Editing a nanobody against a carrier domain-containing protein

The target was a carrier domain-containing protein from an unclassified Azospirillum.

Target sequence: MAVIRQVEAAIRTALFDPDILVDEQTTAADVDGWDSLSHVRIILEIEKRLGISIDGSEASYVKTVGELVDLIGRILSRSGKVIQR

Starting nanobody, numbered sequentially along the chain: QVQLVESGGGLVQAGDSLRVSCAGSGFIFEDFLMGWFRQAPGKEREFVASILEEPYTDYADSVRGRFTISRDNAESMMYLQMNSLKPEDTAVYYCAARDLLDVENATRGEFGYWGQGTQVTVSS

Predicted structure:
């Protein structure tokens, strides 16, 4: 699964712009409408789409989409440890 | 629809290696988080390892450094290479899959699809 495509979809949804394209080097400054308030919406959209919880302090340290993808990929791979049903 | 079939289990001696495999069908293999779980008699099923895509893997502490999870998306296969096996690794090993794109399933972190299991027995 390409985590970056899910992040891109979340950004498009959160910013109401279906034409946004990102790569691993993309920063918030590169994307119109991505600011500190919409960053929160982007993180919430990712959490909803992928069924994960992202620590707000960890999210604040990411500088690029690539770093965000890495954080999400690590969370997803670890998610099986927590679930007992 | 979705099917997961494990194979490669068996009886080995402590210190041996064994590779178990999982064949997936009925889904787009690369879109799933894949995992291995195990269940010893009288115990609850426990997490062993998971793999999303390289480098995103995770392991239970009890197997880290001894077990290696991998996947071959082209062949719809997942593997668990188990080295330095111990009697406490004796269990039924289950392949599991979680559809990361299924927004209708609100169950967070749960694997929705499971194989039948393959028995691994490690004698002392």
């Amino acid at each position: 699964m390409a985590v970056i495509r899910q992040v891109e979809a979340a950004i498009r949804t959160a910013l109401f712009d279906p034409d946004i394209l990102v790569d691993e080097q993309t920063t918030a400054a590169d994307v119109d409408g991505w600011d500190s308030l919409s960053h929160v919406r982007i993180i919430l959209e990712i959490e909803k789409r992928l069924g994960i919880s992202i620590d707000g302090s960890e999210a604040s340290y990411v500088k690029t989409v690539g770093e965000l993808v890495d954080l999400i990929g690590r969370i997803l791979s670890r998610s099986g440890k927590v679930i007992q049903r | 629809q979705v099917q997961l079939v494990e194979s490669g289990g068996g009886l080995v001696q402590a210190g041996d290696s064994l590779r178990v495999s999982c064949a997936g069908s009925g889904f787009i293999f690369e879109d799933f988080l894949m995992g291995w779980f195990r269940q010893a008699p009288g115990k609850e099923r426990e997490f062993v390892a998971s793999i999303l895509e390289e480098p995103y893997t995770d392991y239970a502490d009890s197997v880290r450094g001894r077990f290696t999870i991998s996947r071959d998306n082209a062949e719809s296969m997942m593997y668990l290479q188990m080295n330095s096996l111990k009697p406490e690794d004796t269990a039924v090993y289950y392949c599991a899959a979680r559809d990361l794109l299924d927004v209708e399933n609100a169950t967070r972190g749960e694997f929705g699809y499971w194989g039948q299991g393959t028995q691994v027995t490690v004698s002392s």

All structures and outcomes below are computed predictions, and none was measured in an experiment.

The first design carried D58L, in the binder's CDR2. D58 had rested against the target's R78 and K81 and formed a salt bridge with K81. The predicted call was a large loss of binding relative to the starting sequence, which remained the working design. The variant could not be placed reliably on the target. Leucine is close to aspartate in size but has no charge, so it probably left these basic side chains without a partner.

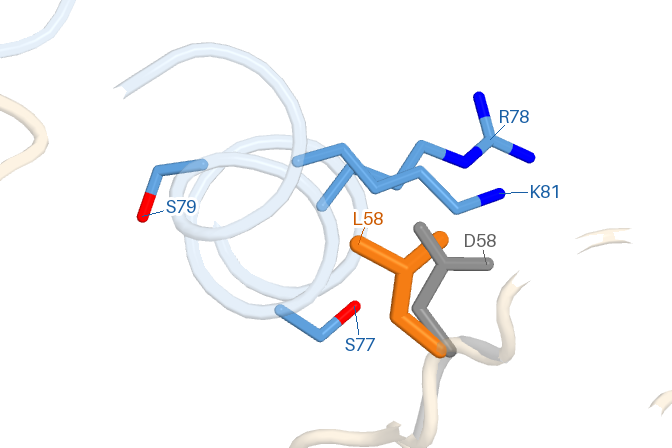
D58L near the target's R78 and K81, with the old side chain in gray, the new one in orange and target residues in blue. In every panel, a dashed line is a polar contact in that particular model; only those that persist from model to model count as bonds in the text.

R108Q changed a CDR3 arginine that only grazed the target's G51. In simulations, this variant bound about as favorably as the working design, and the edit was not kept. Q108 also just brushed G51, while the binder's V103 gained contact with the target's L50. The arginine's positive charge seemed to offer little here.

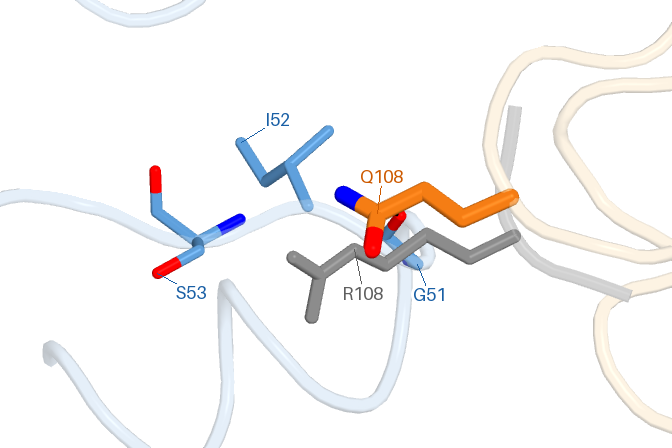
R108Q beside the target's G51, I52 and S53.

E53L replaced a CDR2 glutamate lying at the edge of the target's M1, A2 and V3. Predicted binding fell far below that of the working design, and no dependable pose emerged. Such faint contacts did not explain so large a loss. The glutamate may have mattered through its charge or its effect on the loop's shape.

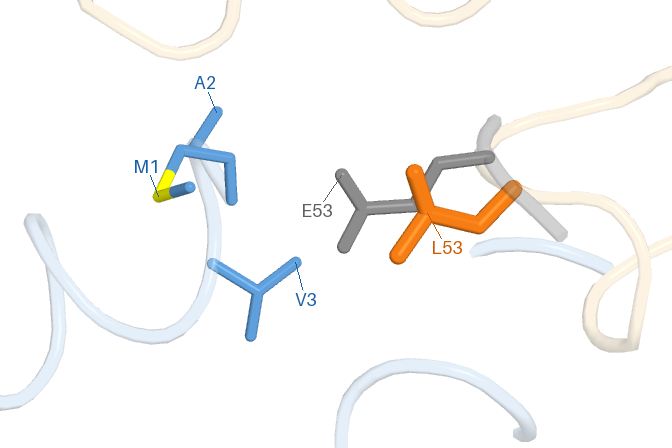
E53L near the target's M1, A2 and V3.

The next design carried R98I, in CDR3. R98 had formed hydrogen bonds to the target's S79 and to the backbone of its L50. The prediction was much weaker binding, with no convincing placement on the target. Isoleucine is shorter than arginine and its side chain cannot donate hydrogen bonds, so it presumably could neither reach nor satisfy these polar groups.

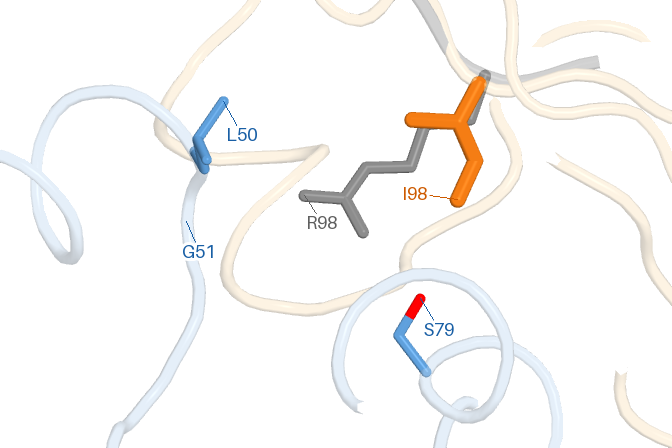
R98I with the target's L50, G51 and S79.

D58N swapped the aspartate paired with the target's K81 for its neutral amide. The modelled variant bound far less favorably than the working design, and its pose was uncertain. Asparagine preserves nearly the same shape and can still form hydrogen bonds. Together with the leucine result, this pointed to the negative charge as the important feature.

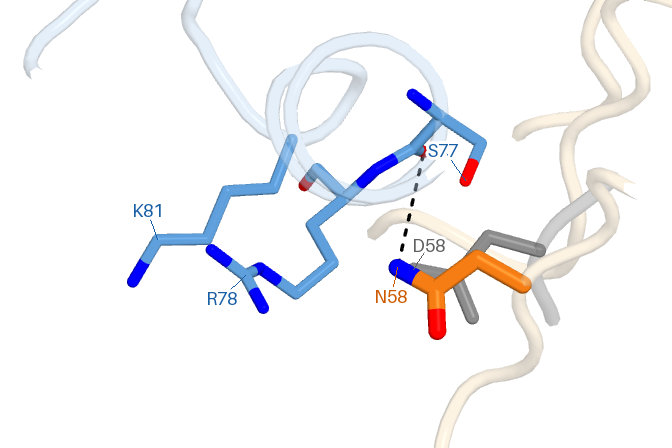
D58N beside the target's S77, R78 and K81.

F111Y added a hydroxyl to a CDR3 ring that lay against the target's G80. Predicted binding stayed about level, and the working design was unchanged. Y111 still covered G80. The binder's framework residues F37 and R45 gained contact with the target's I83, while the backbone of the binder's Y59 lost its hydrogen bond to the target's K81. These changes may have offset one another.

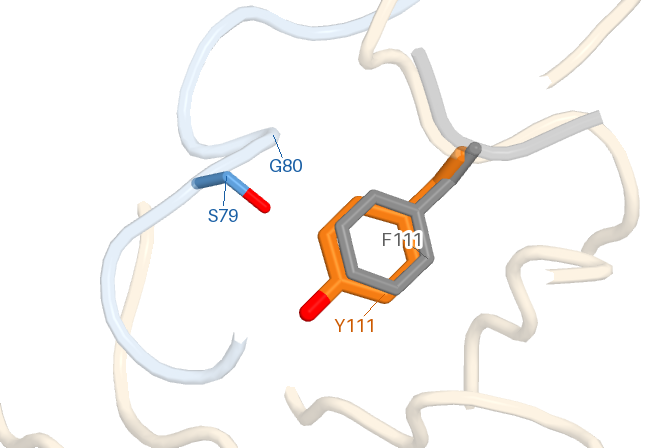
F111Y near the target's S79 and G80.

E110Q removed the charge from a CDR3 glutamate that made only glancing contact with the target's R85. The predicted call was a large gain in binding, and this became the working design. Q110 formed hydrogen bonds to the backbone of the target's I83 and R85 and packed against Q84. Elsewhere, the binder's A106 reached the target's G51, although the binder lost Y56's contact with R74 and R98's bond to L50.

The likely reason was that an amide can donate hydrogen bonds to backbone carbonyls, whereas a charged carboxylate cannot. A nearby arginine had made glutamate look suitable, but the backbone of the target's tail seemed to be the more useful partner.

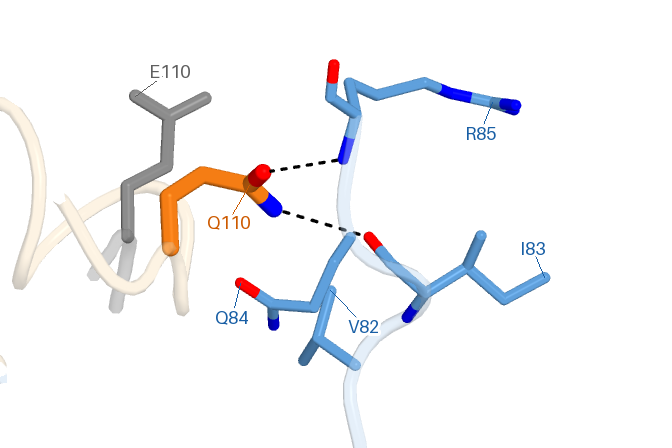
E110Q alongside the target's V82, I83, Q84 and R85.

G109A added a methyl group to a CDR3 glycine whose backbone was hydrogen-bonded to the target's Q84. In simulations, the variant bound about as well as the working design and was not carried forward. A109 kept that bond and touched the target's V82. There was evidently room for a methyl, but the extra contact brought no clear benefit.

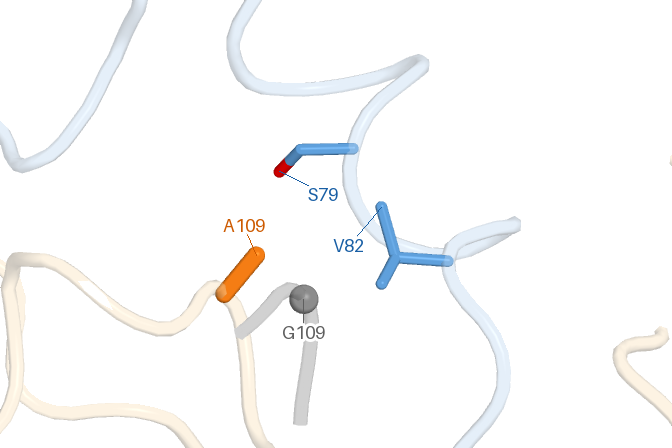
G109A near the target's S79 and V82.

E30W altered a CDR1 residue that shared a backbone-to-backbone hydrogen bond with the target's M1. Predicted binding went down relative to the working design. W30 retained the bond and added no new contact, so the contacts did not account for the decline. A large hydrophobic ring with nothing to pack against may simply have been a poor substitute for a soluble side chain.

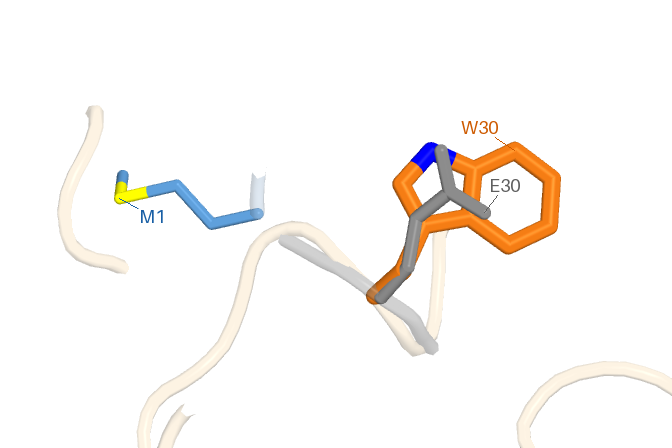
E30W beside the target's M1.

D58N was then made on the working design containing Q110, where D58 still lay against the target's R78 and formed its salt bridge with K81. The prediction was a large reduction in binding. N58 still packed against both residues, but the salt bridge was gone. In CDR3, A106 lost contact with the target's G51, and G109 and Q110 lost their hydrogen bonds to its Q84 and I83, respectively. Packing alone apparently could not replace the charge pair, which may also have helped position the target's tail.

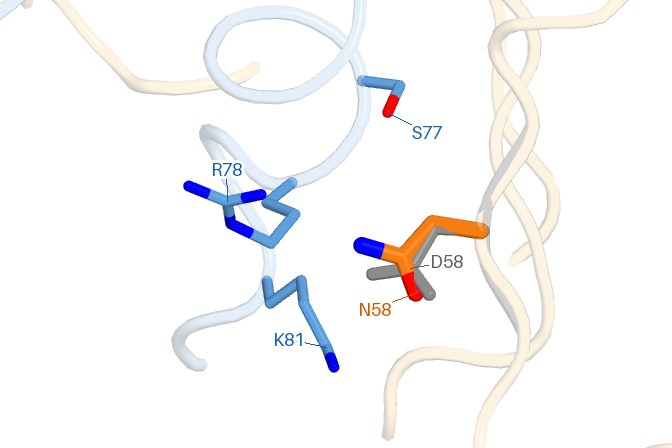
D58N with the target's S77, R78 and K81.

L101M changed a CDR3 leucine that, in the working design, only skimmed the target's Q6, R49 and L50. The variant was predicted to bind more favorably and became the new working design. M101 settled against A2, R5 and Q6 on the target's first helix. Methionine is longer and more flexible than leucine, which probably let it follow this surface more closely.

The rest of the interface adjusted too. The binder's D31 gained a salt bridge with the target's R5, Y56 returned to R74, and R98 regained its bond to the L50 backbone while giving up S79. The binder also lost E30's bond to M1 and D58's packing on K81, though that salt bridge remained. The gain may therefore have reflected this wider shift as well as methionine's own contacts.

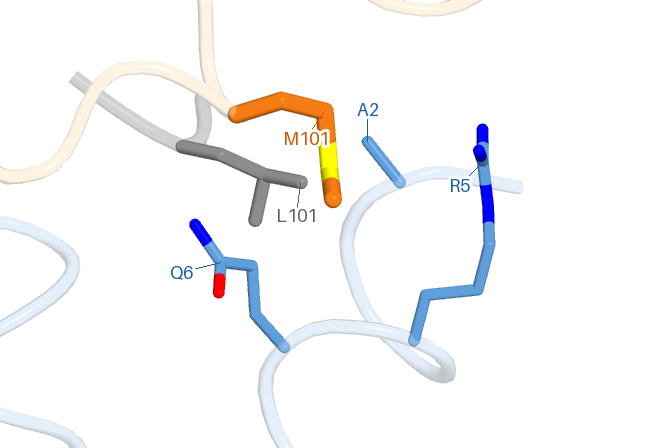
L101M with the target's A2, R5 and Q6.

Y56Q replaced a CDR2 tyrosine that lay across the target's D70, G73 and R74 and formed a hydrogen bond to D70. Predicted binding dropped far below that of the working design. Q56 bonded to the D70 backbone and touched G73, but no longer packed on D70 or R74. Although the binder's D58 regained packing on the target's K81, Q110 lost its bonds to the tail and F111 lost contact with Q84. Glycine leaves an open patch on a helix, and a broad ring probably covered it better than a slender polar chain.

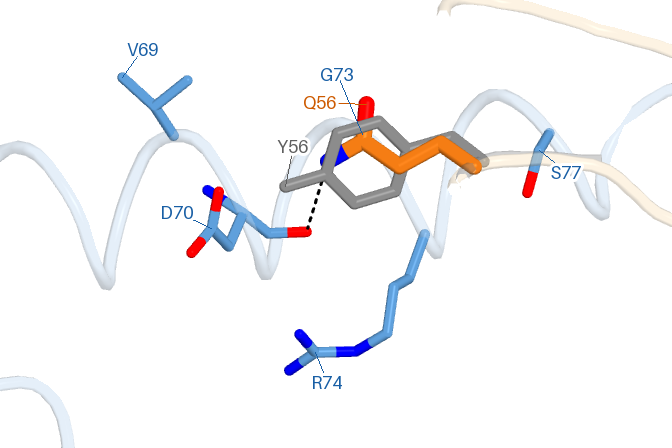
Y56Q near the target's D70, G73 and R74.

Q110F put an aromatic ring in place of the glutamine that bonded to the backbone of the target's I83 and R85 and packed on Q84. The predicted call was much weaker binding than the working design. F110 made only marginal contact with I83 and Q84. Like the original glutamate, phenylalanine has no side-chain hydrogen-bond donor, which supported the idea that the amide was what suited this site.

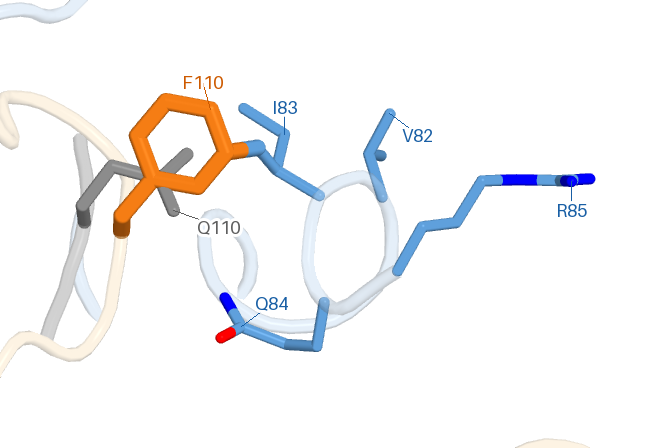
Q110F alongside the target's I83, Q84 and R85.

Y56V substituted a small branched residue for the tyrosine covering the target's D70, G73 and R74. In simulations, the variant bound far less favorably than the working design and had no trustworthy pose. Valine offers neither a flat face nor a hydroxyl. Since glutamine had also fared badly, neither polarity nor hydrophobicity alone seemed able to stand in for tyrosine's size and shape.

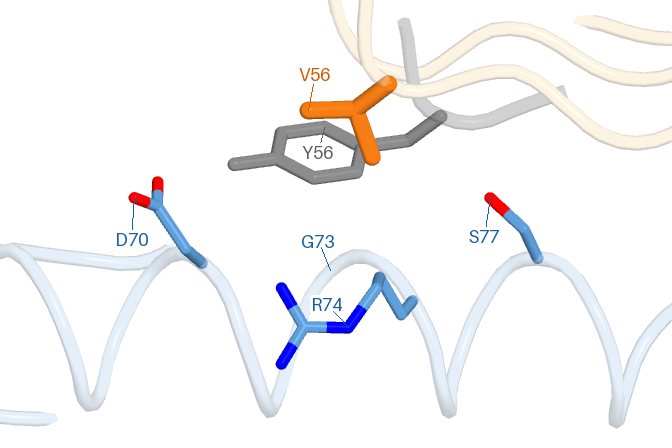
Y56V with the target's D70, G73 and R74.

T57I changed a CDR2 threonine that was only just in contact with the target's S77. Predicted binding was sharply down against the working design. I57 touched S77 just as lightly, and no contact was lost elsewhere, so the interface offered no explanation. An indirect effect on the neighboring Y56 and D58 was possible but not shown.

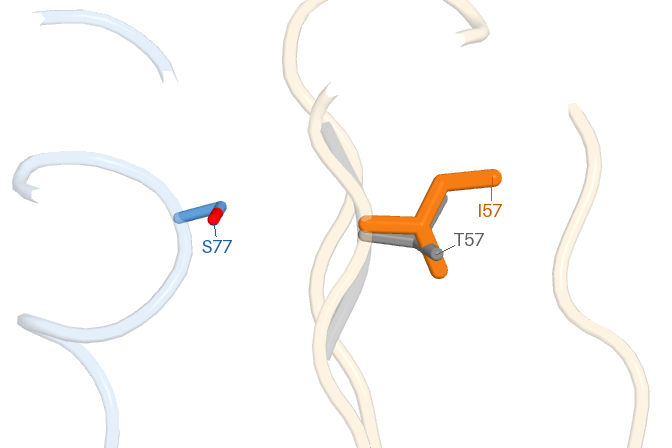
T57I beside the target's S77.

R108E reversed the charge of the CDR3 arginine, which by now packed against the target's G51. The prediction was stronger binding, and this became the working design. E108 kept the G51 contact and added a hydrogen bond to the target's S53. The binder's A106 also gained packing on the target's L50, and Q110 on R85. A carboxylate is a good acceptor for a serine, and it may also have suited the many basic residues on this face. Neutral glutamine had made no difference here, suggesting that removing the positive charge was not enough, though that edit was made on a different background.

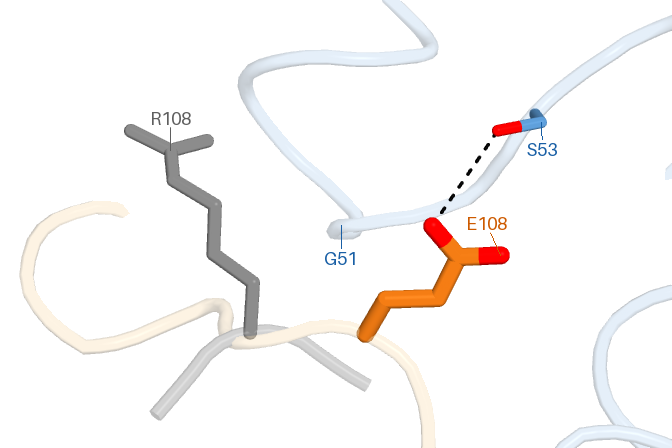
R108E near the target's G51 and S53.

F111W enlarged the ring of a CDR3 residue whose backbone now formed a hydrogen bond to the target's Q84. The modelled variant bound less favorably than the working design. W111 lay against the target's G80, but the bond to Q84 disappeared, as did the contacts that the binder's F37 and G109 had made with Q84. The binder's E108 traded its packing on G51 for a backbone hydrogen bond. Tyrosine had been tolerated earlier, so the bulkier indole probably displaced the target's tail.

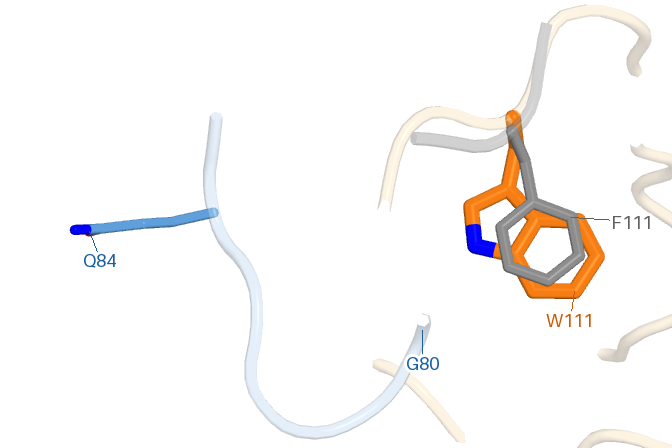
F111W with the target's G80 and Q84.

T57Y placed a large aromatic residue where threonine brushed the target's S77. Predicted binding was essentially flat, and the working design stayed as it was. Y57 likewise only grazed S77. Because tyrosine was accepted, neither added bulk nor the loss of threonine's own hydroxyl readily explained the isoleucine result.

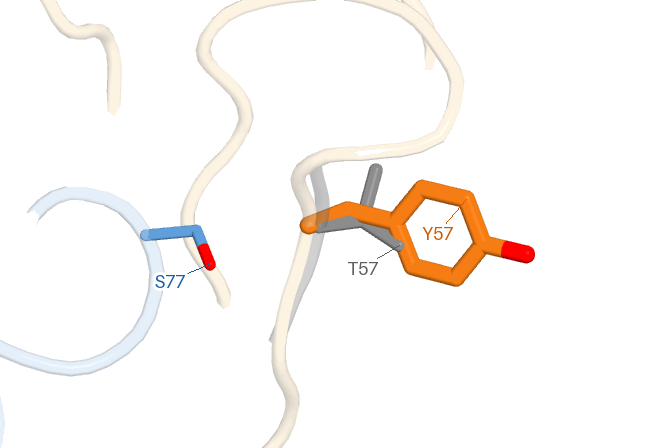
T57Y beside the target's S77.

R98T shortened the CDR3 arginine that was hydrogen-bonded to the backbone of the target's L50. The predicted call was a large loss of binding, with no reliable pose. Threonine is polar but, like isoleucine, is probably too short to reach this site. Earlier designs had improved while losing one or another of R98's bonds, so its length and charge may have mattered more than any single bond.

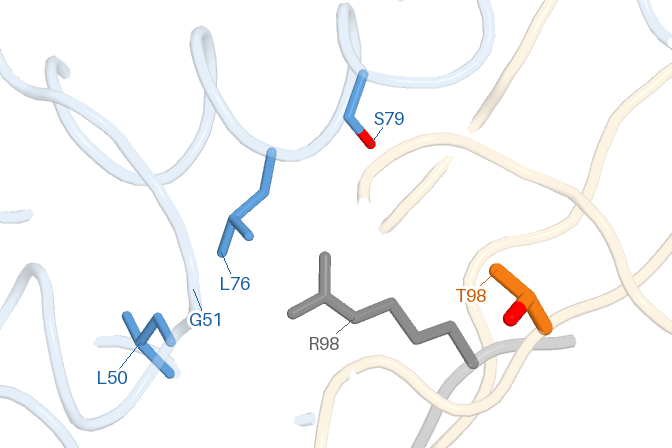
R98T with the target's L50, G51, L76 and S79.

The best design overall combined E110Q, L101M and R108E, all in CDR3. It was predicted to bind far better than the starting nanobody, and its interface was modelled with confidence.

Final sequence: QVQLVESGGGLVQAGDSLRVSCAGSGFIFEDFLMGWFRQAPGKEREFVASILEEPYTDYADSVRGRFTISRDNAESMMYLQMNSLKPEDTAVYYCAARDLMDVENATEGQFGYWGQGTQVTVSS

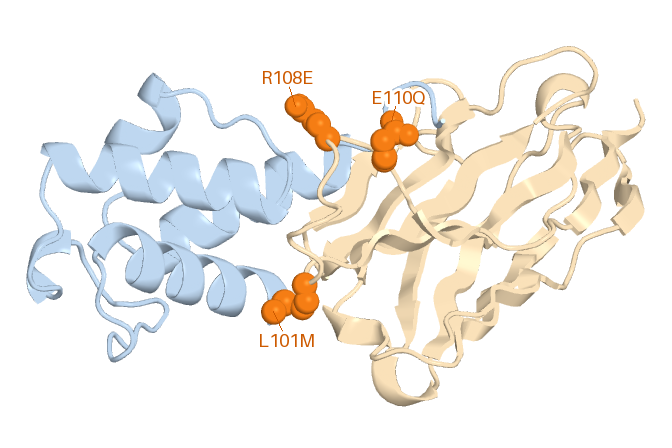
The final complex, with the target in pale blue, the binder in pale orange and the side chains that differ from the start as orange spheres.

For this target, the predictions favored a binder that held on to its main anchors: negatively charged D58 for the target's K81, aromatic Y56 across its D70, G73 and R74, and long, basic R98 near its L50 backbone. Around these, they favored an amide at binder position 110 for the backbone of the target's tail, a flexible methionine at 101 against its first helix, and a carboxylate at 108 for its S53. Position 111 accepted phenylalanine or tyrosine, and 109 accepted glycine or alanine.

The predictions argued against neutralizing D58, shrinking Y56 or R98, and placing phenylalanine at 110 or tryptophan at 111. They also disfavored the hydrophobic edits E30W, E53L and T57I, for reasons the contacts did not reveal. The predicted gains came at CDR3 positions that had begun with little contact, when a new side chain matched the chemistry of the target groups within its reach.